# Mutating a nanobody against the UPF0201 protein TCELL_0077

## The starting design

The starting design is a nanobody (VHH) that sits against a surface formed mainly by β-strands of its target, the UPF0201 protein TCELL_0077 from Desulfurococcaceae. All structures and effects on binding described here are predicted by computation, and none is measured in the laboratory.

Target sequence, possibly a single domain of the protein: MPRVTVEAEVRPTESVEKVKRAVQNFFAGDLLVLEVREGWFIVRGVSDSIESLRALRDRARAEGIEPALRSYLVKNRRGNTTSLMLHKQAAYVGRISLIDTPKESPLGPITITIEGDDLDQSIDYLTSS

Starting nanobody sequence: QVQLQESGGGLVQAGGSLRLSCTASGRTSSIYVMGWFRQAPGKDREFVAAIRSIFDSTDNAGSVKGRFTISRDNAKNTVYLQMNSLKPEDTAVYYCAASRVLKTGVRELYEYWGQGTQVTVSS

Co-folded model of the target and the binder:
């Protein structure tokens, strides 16, 4: 059973609703908004189903990037966990832009973590044609 | 349900080095961040360094950048803080902390804390 976790920072200059929309373009699940301090939030979601990332899979197919996404997820594998960072502004307009460091997204990335004994099946799901 | 045990504190002369370690036990699933905060007398706890178990990424506070290095032994659920070129202003109680939230430098997001280990740097 995969555990899918999504997290994105909401900086004081950003809208919580816009960051939630950017996350929801790729993650289907309930989102919790955690206040760090006045005007600064963390949007976080958890799902026990890889189906929560169906929109990510569908966009990867539409953009034709399944091999690049697979290589990315394999490279980032650590035991039974893998992860990806999405450029937040690209995610807001519904596009996949895989980044390697948080600073490549000026206001922080959307980070998706996938954990489970069946990780290869989850990677296959996301990257299949 | 996560317990953190620090070790390695002590007294050292300025310019010296110490290595702190912190071992996590209990239900450590989805604990993706471990790190260190410190508290000098009369001051708030401040961020020192953290490491993520994903992306092999670390963050350091500006005041310790270049002098302190955080590392991780995943097999032992243990993180290490190598502290070099120690200064008297590094004197503090150092606390290990752990979190499920990936943002590292914000004390309020850390769910689990150790008891602390004293580091004293003499002139």
């Amino acid at each position: 059973m995969p555990r899918v976790t999504v997290e994105a920072e909401v900086r004081p200059t950003e809208s919580v609703e816009k960051v939630k929309r950017a996350v929801q373009n790729f993650f289907a699940g309930d989102l919790l908004v955690l206040e760090v301090r006045e005007g600064w939030f963390i949007v976080r979601g958890v799902s026990d189903s890889i189906e929560s990332l169906r929109a990510l899979r569908d966009r990867a197919r539409a953009e034709g990037i399944e091999p690049a996404l697979r290589s990315y997820l394999v490279k980032n594998r650590r035991g039974n966990t893998t992860s990806l960072m999405l450029h937040k502004q690209a995610a807001y307009v519904g596009r996949i832009s895989l980044i390697d460091t948080p600073k490549e997204s000026p206001l922080g990335p959307i980070t998706i973590t996938i954990e489970g004994d069946d990780l290869d099946q989850s990677i296959d799901y996301l990257t299949s044609s | 349900q996560v317990q953190l045990q620090e070790s390695g504190g002590g007294l050292v002369q300025a310019g010296g080095s110490l290595r702190l370690s912190c071992t996590a036990s209990g239900r450590t699933s989805s604990i993706y961040v471990m790190g260190w905060f410190r508290q000098a007398p009369g001051k708030d706890r401040e961020f020192v360094a953290a490491i993520r178990s994903i992306f092999d990424s670390t963050d350091n506070a500006g005041s310790v950048k270049g002098r302190f290095t955080i590392s991780r032994d995943n097999a032992k659920n243990t993180v290490y803080l190598q502290m070099n070129s120690l200064k008297p202003e590094d004197t503090a109680v150092y606390y290990c902390a752990a979190s499920r939230v990936l943002k590292t430098g914000v004390r309020e997001l850390y769910e689990y804390w150790g008891q602390g280990t004293q580091v004293t740097v003499s002139s």

Residues are numbered sequentially along each chain, without an antibody numbering scheme.

All three complementarity-determining regions (CDRs) reach the target. In CDR1, Ser30 and Tyr32 form hydrogen bonds with target Glu115, and Tyr32 also rests on target Thr113. In CDR2, Ile54 meets target Ser83, Phe55 lies across target Asn76, Ser83, Leu84 and Met85, and Asp56 forms a salt bridge with target Arg78.

In CDR3, Leu102 and Lys103 make backbone hydrogen bonds with target Glu7. Leu102 also sits against target Glu7 and Thr111, while Lys103 lies along target Glu9 and Trp40, pairing its charge with the glutamate. Binder Val106 and Leu109 both touch target Val36. Each variant is built from the best design so far and compared with it.

## Ser53→Ala

With Ser53→Ala in CDR2, computed binding goes down sharply. The serine only grazes target Arg78, yet the alanine variant cannot be placed on the target with confidence. The missing hydroxyl may help to shape the loop, but the contacts do not explain so large an effect. Ser53 is kept.

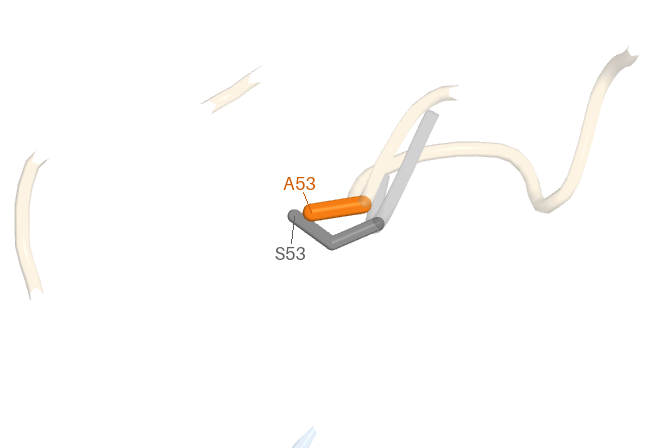
Close-up of Ser53→Ala, with the old side chain in gray and the new one in orange; target residues, blue in close-ups, are too distant to be drawn here. Dashes in these pictures mark polar contacts in a single prediction; the description keeps to bonds found in a majority of the models.

## Ser53→Trp and Val101→His

Combining Ser53→Trp in CDR2 with Val101→His in CDR3 is predicted to weaken binding greatly. Both original residues make only marginal contact. Trp53 now leans on target Arg78 and Thr81, and His101 lies against target Glu7 and Arg44, with a hydrogen bond to the former. Binder Arg52 also reaches target Pro102, and binder Glu108 gains a salt bridge with target Arg37.

Established contacts suffer, however. Binder Ser30 loses its hydrogen bond to target Glu115, and target Glu7 loses both its packing with binder Leu102 and its backbone hydrogen bond with binder Lys103. That lysine also comes close to the like charge of target Arg11. The larger side chains may shift the nanobody at a cost that outweighs their own contacts, and neither is retained.

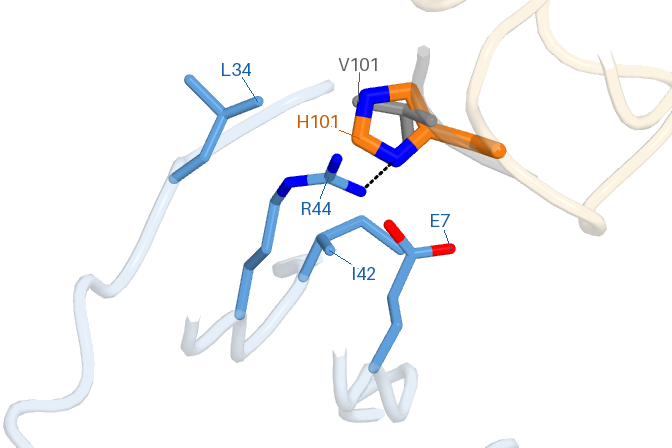
Val101→His with target Glu7, Leu34, Ile42 and Arg44.

## Phe55→Met and Asp56→Glu

The modelled interface deteriorates severely with the CDR2 mutations Phe55→Met and Asp56→Glu. Originally, the ring covers target Asn76 and Ser83 to Met85, and the aspartate pairs with target Arg78; the variant has no reliable bound arrangement. Hydrophobicity and charge are preserved, which suggests that the flat shape of the ring, the reach of the acid, or both are important. The starting design stands.

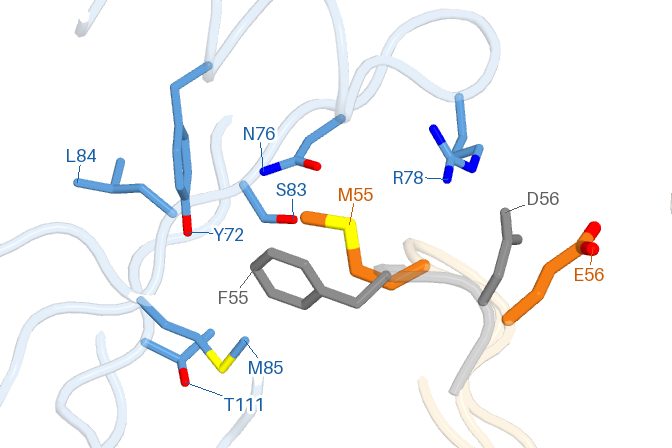
Phe55→Met and Asp56→Glu, overlaid on the earlier design's pose, with target residues including Asn76, Arg78, Ser83 and Met85.

## Ser30→Lys and Val101→Phe

Ser30→Lys in CDR1, together with Val101→Phe in CDR3, is computed to be unfavorable. Lys30 gives up the hydrogen bond to target Glu115 and lies against target Arg3, another positive residue, while binder Tyr32 loses its packing with target Thr113.

CDR3, by contrast, gains contact. Where valine scarcely reaches the surface, Phe101 covers target Glu7, Leu34, Ile42 and Arg44. Binder Arg100 adds a backbone hydrogen bond to target Arg44, binder Glu108 pairs with target Arg37, and binder Leu109 meets target Ile42. The disturbance in CDR1 plausibly outweighs these gains, although the two mutations are not tested separately. Both are set aside.

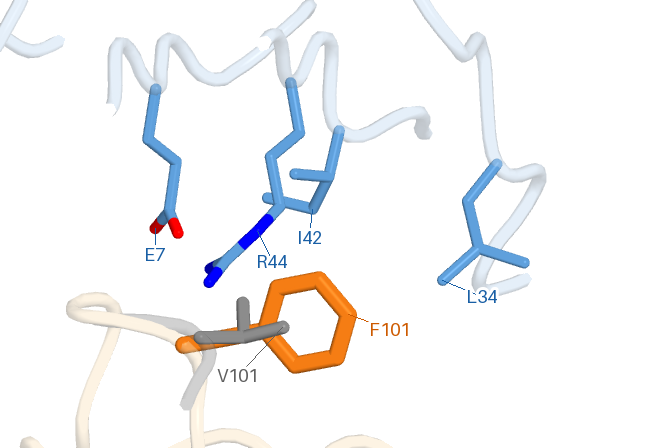
Val101→Phe beside target Glu7, Leu34, Ile42 and Arg44.

## Ile54→Ser and Lys103→Arg

Computed binding falls steeply when Ile54→Ser in CDR2 accompanies Lys103→Arg in CDR3. The isoleucine normally rests on target Ser83, and the lysine engages target Glu7, Glu9 and Trp40, but the variant's position is too uncertain to assign new contacts. Serine removes nonpolar bulk, and arginine presents its charge on a broader group, so either might spoil the fit. Neither is carried forward.

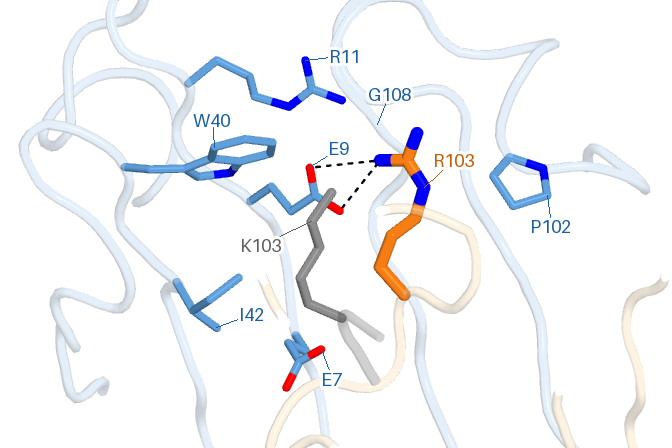
Lys103→Arg among target residues including Glu7, Glu9, Arg11 and Trp40.

## Ile54→Leu

On its own, Ile54→Leu is predicted to weaken binding greatly. No dependable complex emerges to show whether leucine keeps the contact with target Ser83. The two side chains are isomers that differ in where they branch, so this CDR2 position appears to depend on shape as well as hydrophobicity. Ile54 stays.

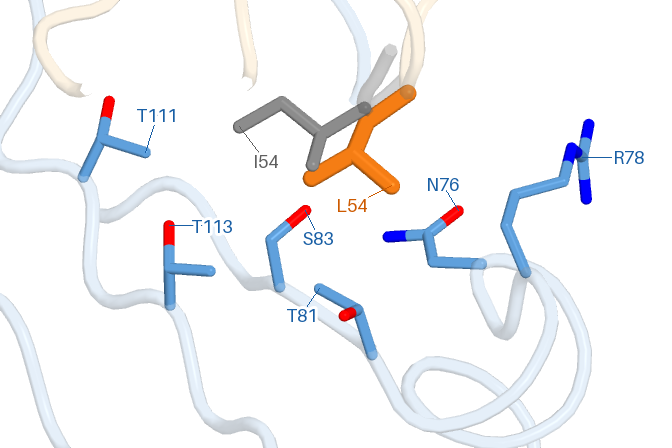
Ile54→Leu with nearby target residues, including Arg78, Thr81 and Ser83.

## Arg100→Lys and Val101→Pro

The adjacent CDR3 mutations Arg100→Lys and Val101→Pro are computed to be highly unfavorable. The original residues only brush the target around Glu7 and Arg44, so lost side-chain contacts hardly explain why the variant finds no convincing placement. Proline restricts the backbone and could distort the segment that hydrogen-bonds to target Glu7, though the lysine may also contribute. The starting design remains the best design so far.

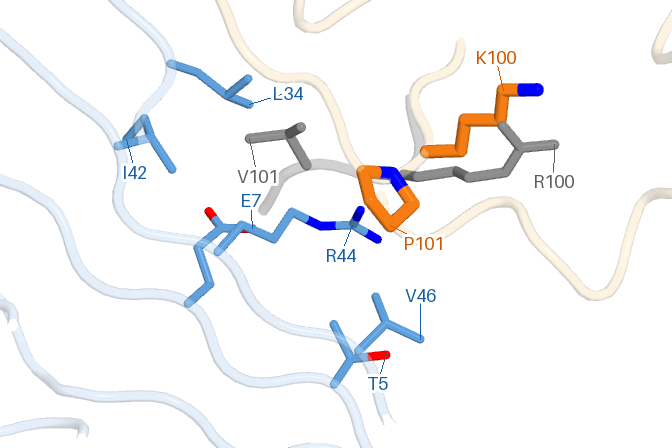
Arg100→Lys and Val101→Pro, overlaid on the earlier design's pose, near target Glu7, Ile42 and Arg44.

## Asp56→Ile

Asp56→Ile in CDR2 causes a large drop in computed binding. Aspartate offers a negative charge to Arg78, which lies in a target loop, and isoleucine cannot form that salt bridge. Although the variant yields no trustworthy bound structure, loss of the charge pair is a likely explanation. Asp56 is retained.

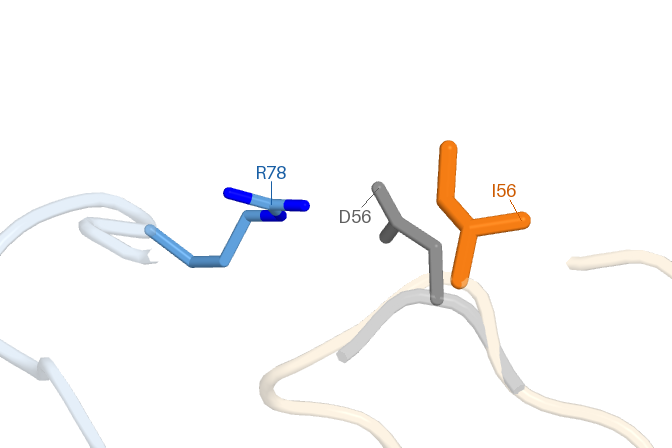
Asp56→Ile, overlaid on the earlier design's pose, with target Arg78.

## Ser30→Thr and Phe55→His

With Ser30→Thr in CDR1 and Phe55→His in CDR2, the modelled interface deteriorates badly, and the nanobody's placement becomes uncertain. Threonine adds a methyl group where serine hydrogen-bonds to target Glu115. Histidine brings a smaller, more polar ring to the patch around target Met85, which it may cover less well than phenylalanine. Their effects cannot be separated, and both are discarded.

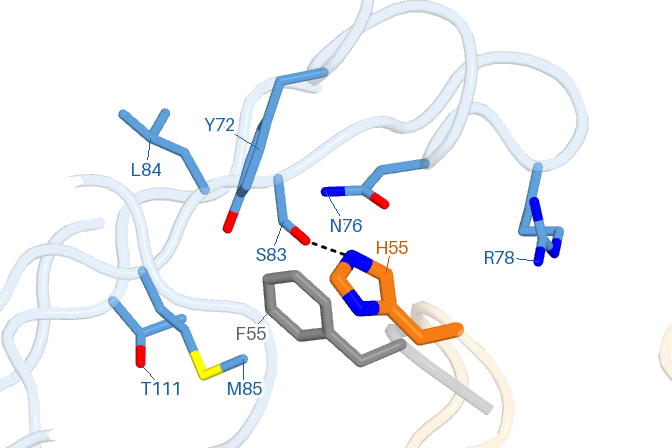
Phe55→His with target residues including Asn76, Ser83, Leu84 and Met85.

## Val101→Ile and Lys103→Phe

With Val101→Ile and Lys103→Phe in CDR3, computed binding goes up. Ile101 settles against target Arg44, which valine only skims, and binder Arg100 gains a backbone hydrogen bond to the same residue. Phe103 forfeits the salt bridge to target Glu9 but keeps the backbone hydrogen bond to target Glu7. Its ring still touches target Glu9 and Trp40 and now extends to target Val36 and Ile42.

These valine, tryptophan and isoleucine side chains offer a nonpolar patch, and covering it may be worth more than a charge pair that competes with water. Neither mutation can be credited alone, and both enter the best design so far.

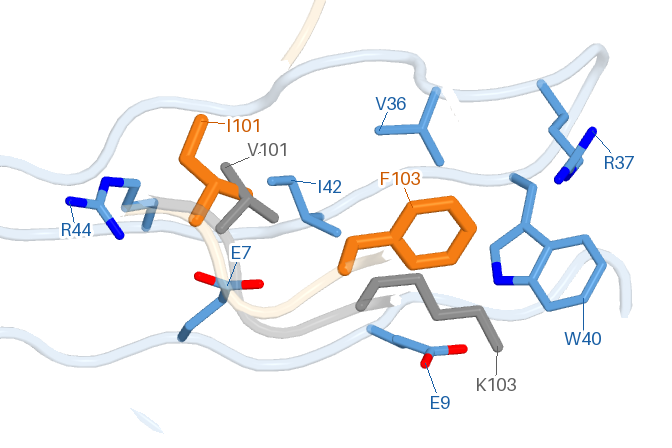
Val101→Ile and Lys103→Phe with target residues including Glu9, Val36, Trp40, Ile42 and Arg44.

## Arg27→Tyr and Phe55→Tyr

Adding Arg27→Tyr in CDR1 and Phe55→Tyr in CDR2 is predicted to strengthen binding. Position 27 has no persistent contact with the target before or after. Tyr55 stays on target Met85 but exchanges target Asn76, Ser83 and Leu84 for Pro102, in a target helix.

Aromatic rings often stack well against proline, which may favor the new arrangement, but an indirect effect of Tyr27 on CDR1 is also possible. Both tyrosines are carried forward.

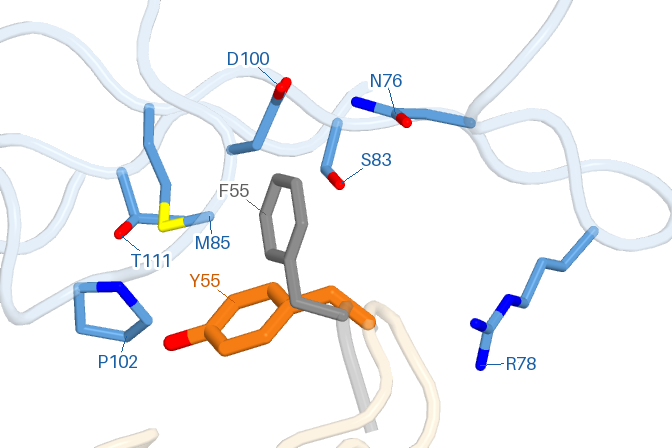
Phe55→Tyr with target residues including Asn76, Ser83, Met85 and Pro102.

## Tyr32→Ile

The CDR1 mutation Tyr32→Ile is computed to be strongly unfavorable. Tyrosine both rests on target Thr113 and hydrogen-bonds to target Glu115, whereas the isoleucine variant has no well-defined binding mode. A shorter side chain with neither ring nor hydroxyl probably cannot fill this dual role. Tyr32 is kept.

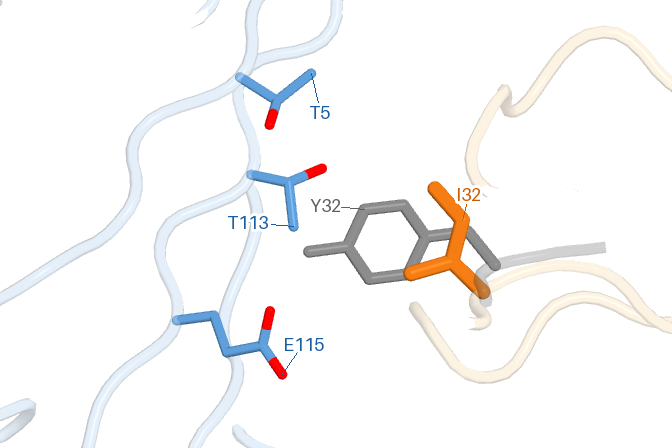
Tyr32→Ile with target Thr5, Thr113 and Glu115.

## Ser29→His and Val106→Gln

Ser29→His in CDR1 and Val106→Gln in CDR3 together lower computed binding by a wide margin. In the best design so far, Ser29 hydrogen-bonds to target Glu115 and Val106 touches target Val36. The replacements cannot be located reliably at the interface. Histidine may be too bulky for the serine's site, and glutamine may be too polar to face a valine. Neither is adopted.

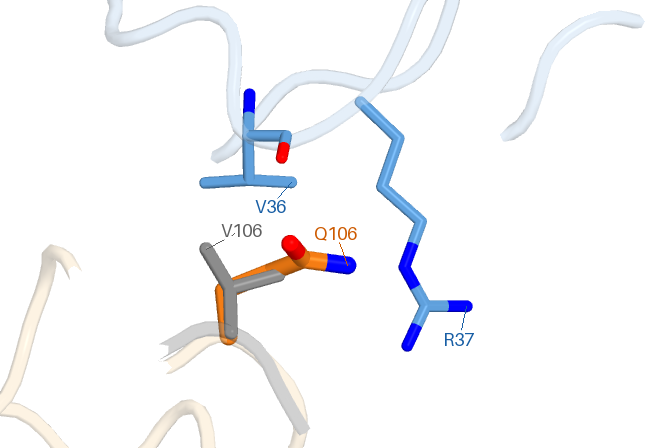
Val106→Gln, overlaid on the earlier design's pose, with target Val36 and Arg37.

## Ser53→Pro and Arg100→Asn

Much weaker binding is predicted for Ser53→Pro in CDR2 combined with Arg100→Asn in CDR3. By this stage, Ser53 makes a backbone hydrogen bond with target Arg78, and Arg100 makes one with target Arg44. The variant gives no credible complex in which to follow them. Proline lacks an amide hydrogen, and both replacements have different backbone preferences from the originals, so altered loop geometry is a reasonable explanation. The pair is dropped.

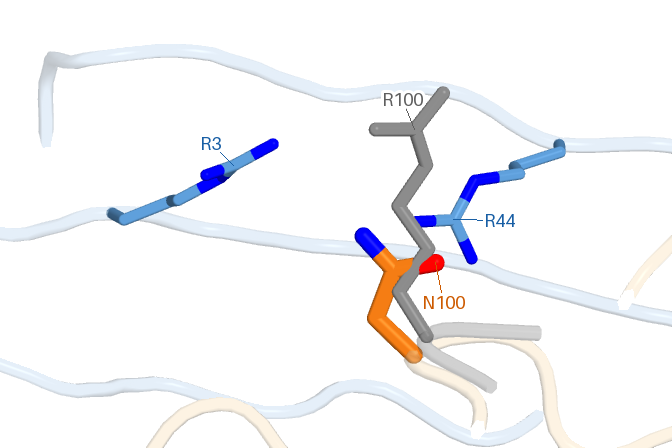
Arg100→Asn with target Arg3 and Arg44.

## Ser30→Tyr

The modelled interface improves with Ser30→Tyr in CDR1. Where serine offers a hydrogen bond to target Glu115, Tyr30 makes a backbone hydrogen bond to that residue and lies against both it and target Arg3. Binder Tyr32 also gains packing against target Glu115.

The gain belongs to this single mutation. Lysine at the same position also reaches target Arg3, but tyrosine presumably suits the site because it supplies a broad surface without a repelling charge. The mutation is kept.

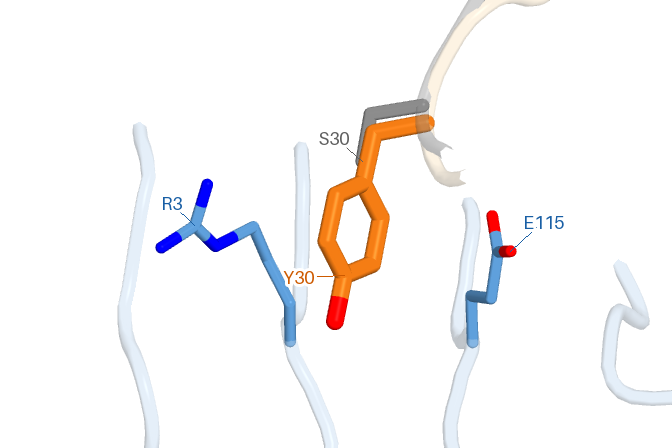
Ser30→Tyr with target Arg3 and Glu115.

## The resulting design

The best design overall carries Arg27→Tyr, Ser30→Tyr, Phe55→Tyr, Val101→Ile and Lys103→Phe. Its computed binding is far better than that of the starting design, and its interface is predicted with confidence.

Final nanobody sequence: QVQLQESGGGLVQAGGSLRLSCTASGYTSYIYVMGWFRQAPGKDREFVAAIRSIYDSTDNAGSVKGRFTISRDNAKNTVYLQMNSLKPEDTAVYYCAASRILFTGVRELYEYWGQGTQVTVSS

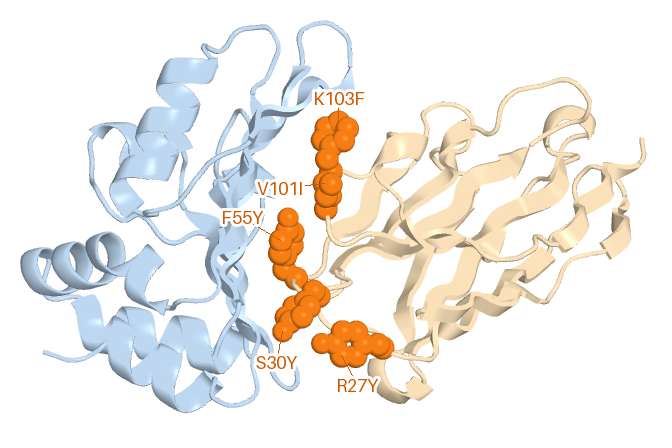
The whole final complex, with the target in pale blue, the nanobody in pale orange and the side chains that differ from the start as orange spheres.

## What this target wants from a binder

The predictions favor aromatic side chains in all three CDRs, supported by backbone hydrogen bonds to target Glu7, Arg44, Arg78, Ser83 and Glu115. In CDR1, single mutations support tyrosine at positions 30 and 32, covering target Arg3, Thr113 and Glu115. In CDR2, they support the small, polar Ser53 and the acidic Asp56 at target Arg78, and the β-branched Ile54 at target Ser83. Tyr55 appears to suit target Met85 and Pro102, although it arrives together with Tyr27.

In CDR3, where all the evidence from mutations comes in pairs, the favored contact surface is largely nonpolar. Ile101 lies on target Arg44, and Phe103 covers the patch around target Val36, Trp40 and Ile42. Leu102 meets target Glu7 and Thr111, while Val106 and Leu109 meet target Val36, though neither leucine is varied. Arg100 provides a backbone hydrogen bond despite lying near the like charge of target Arg3.

The predictions argue against removing the charge at binder position 56, replacing the tyrosine at 32 with an aliphatic residue, or assuming that small changes at 53 and 54 are harmless. More tentatively, they disfavor a positive charge at 30, methionine or histidine at 55, a polar residue at 106, and proline at 53 or 101. Added bulk appears most useful when the existing hydrogen bonds to target Glu7 and Glu115 are maintained.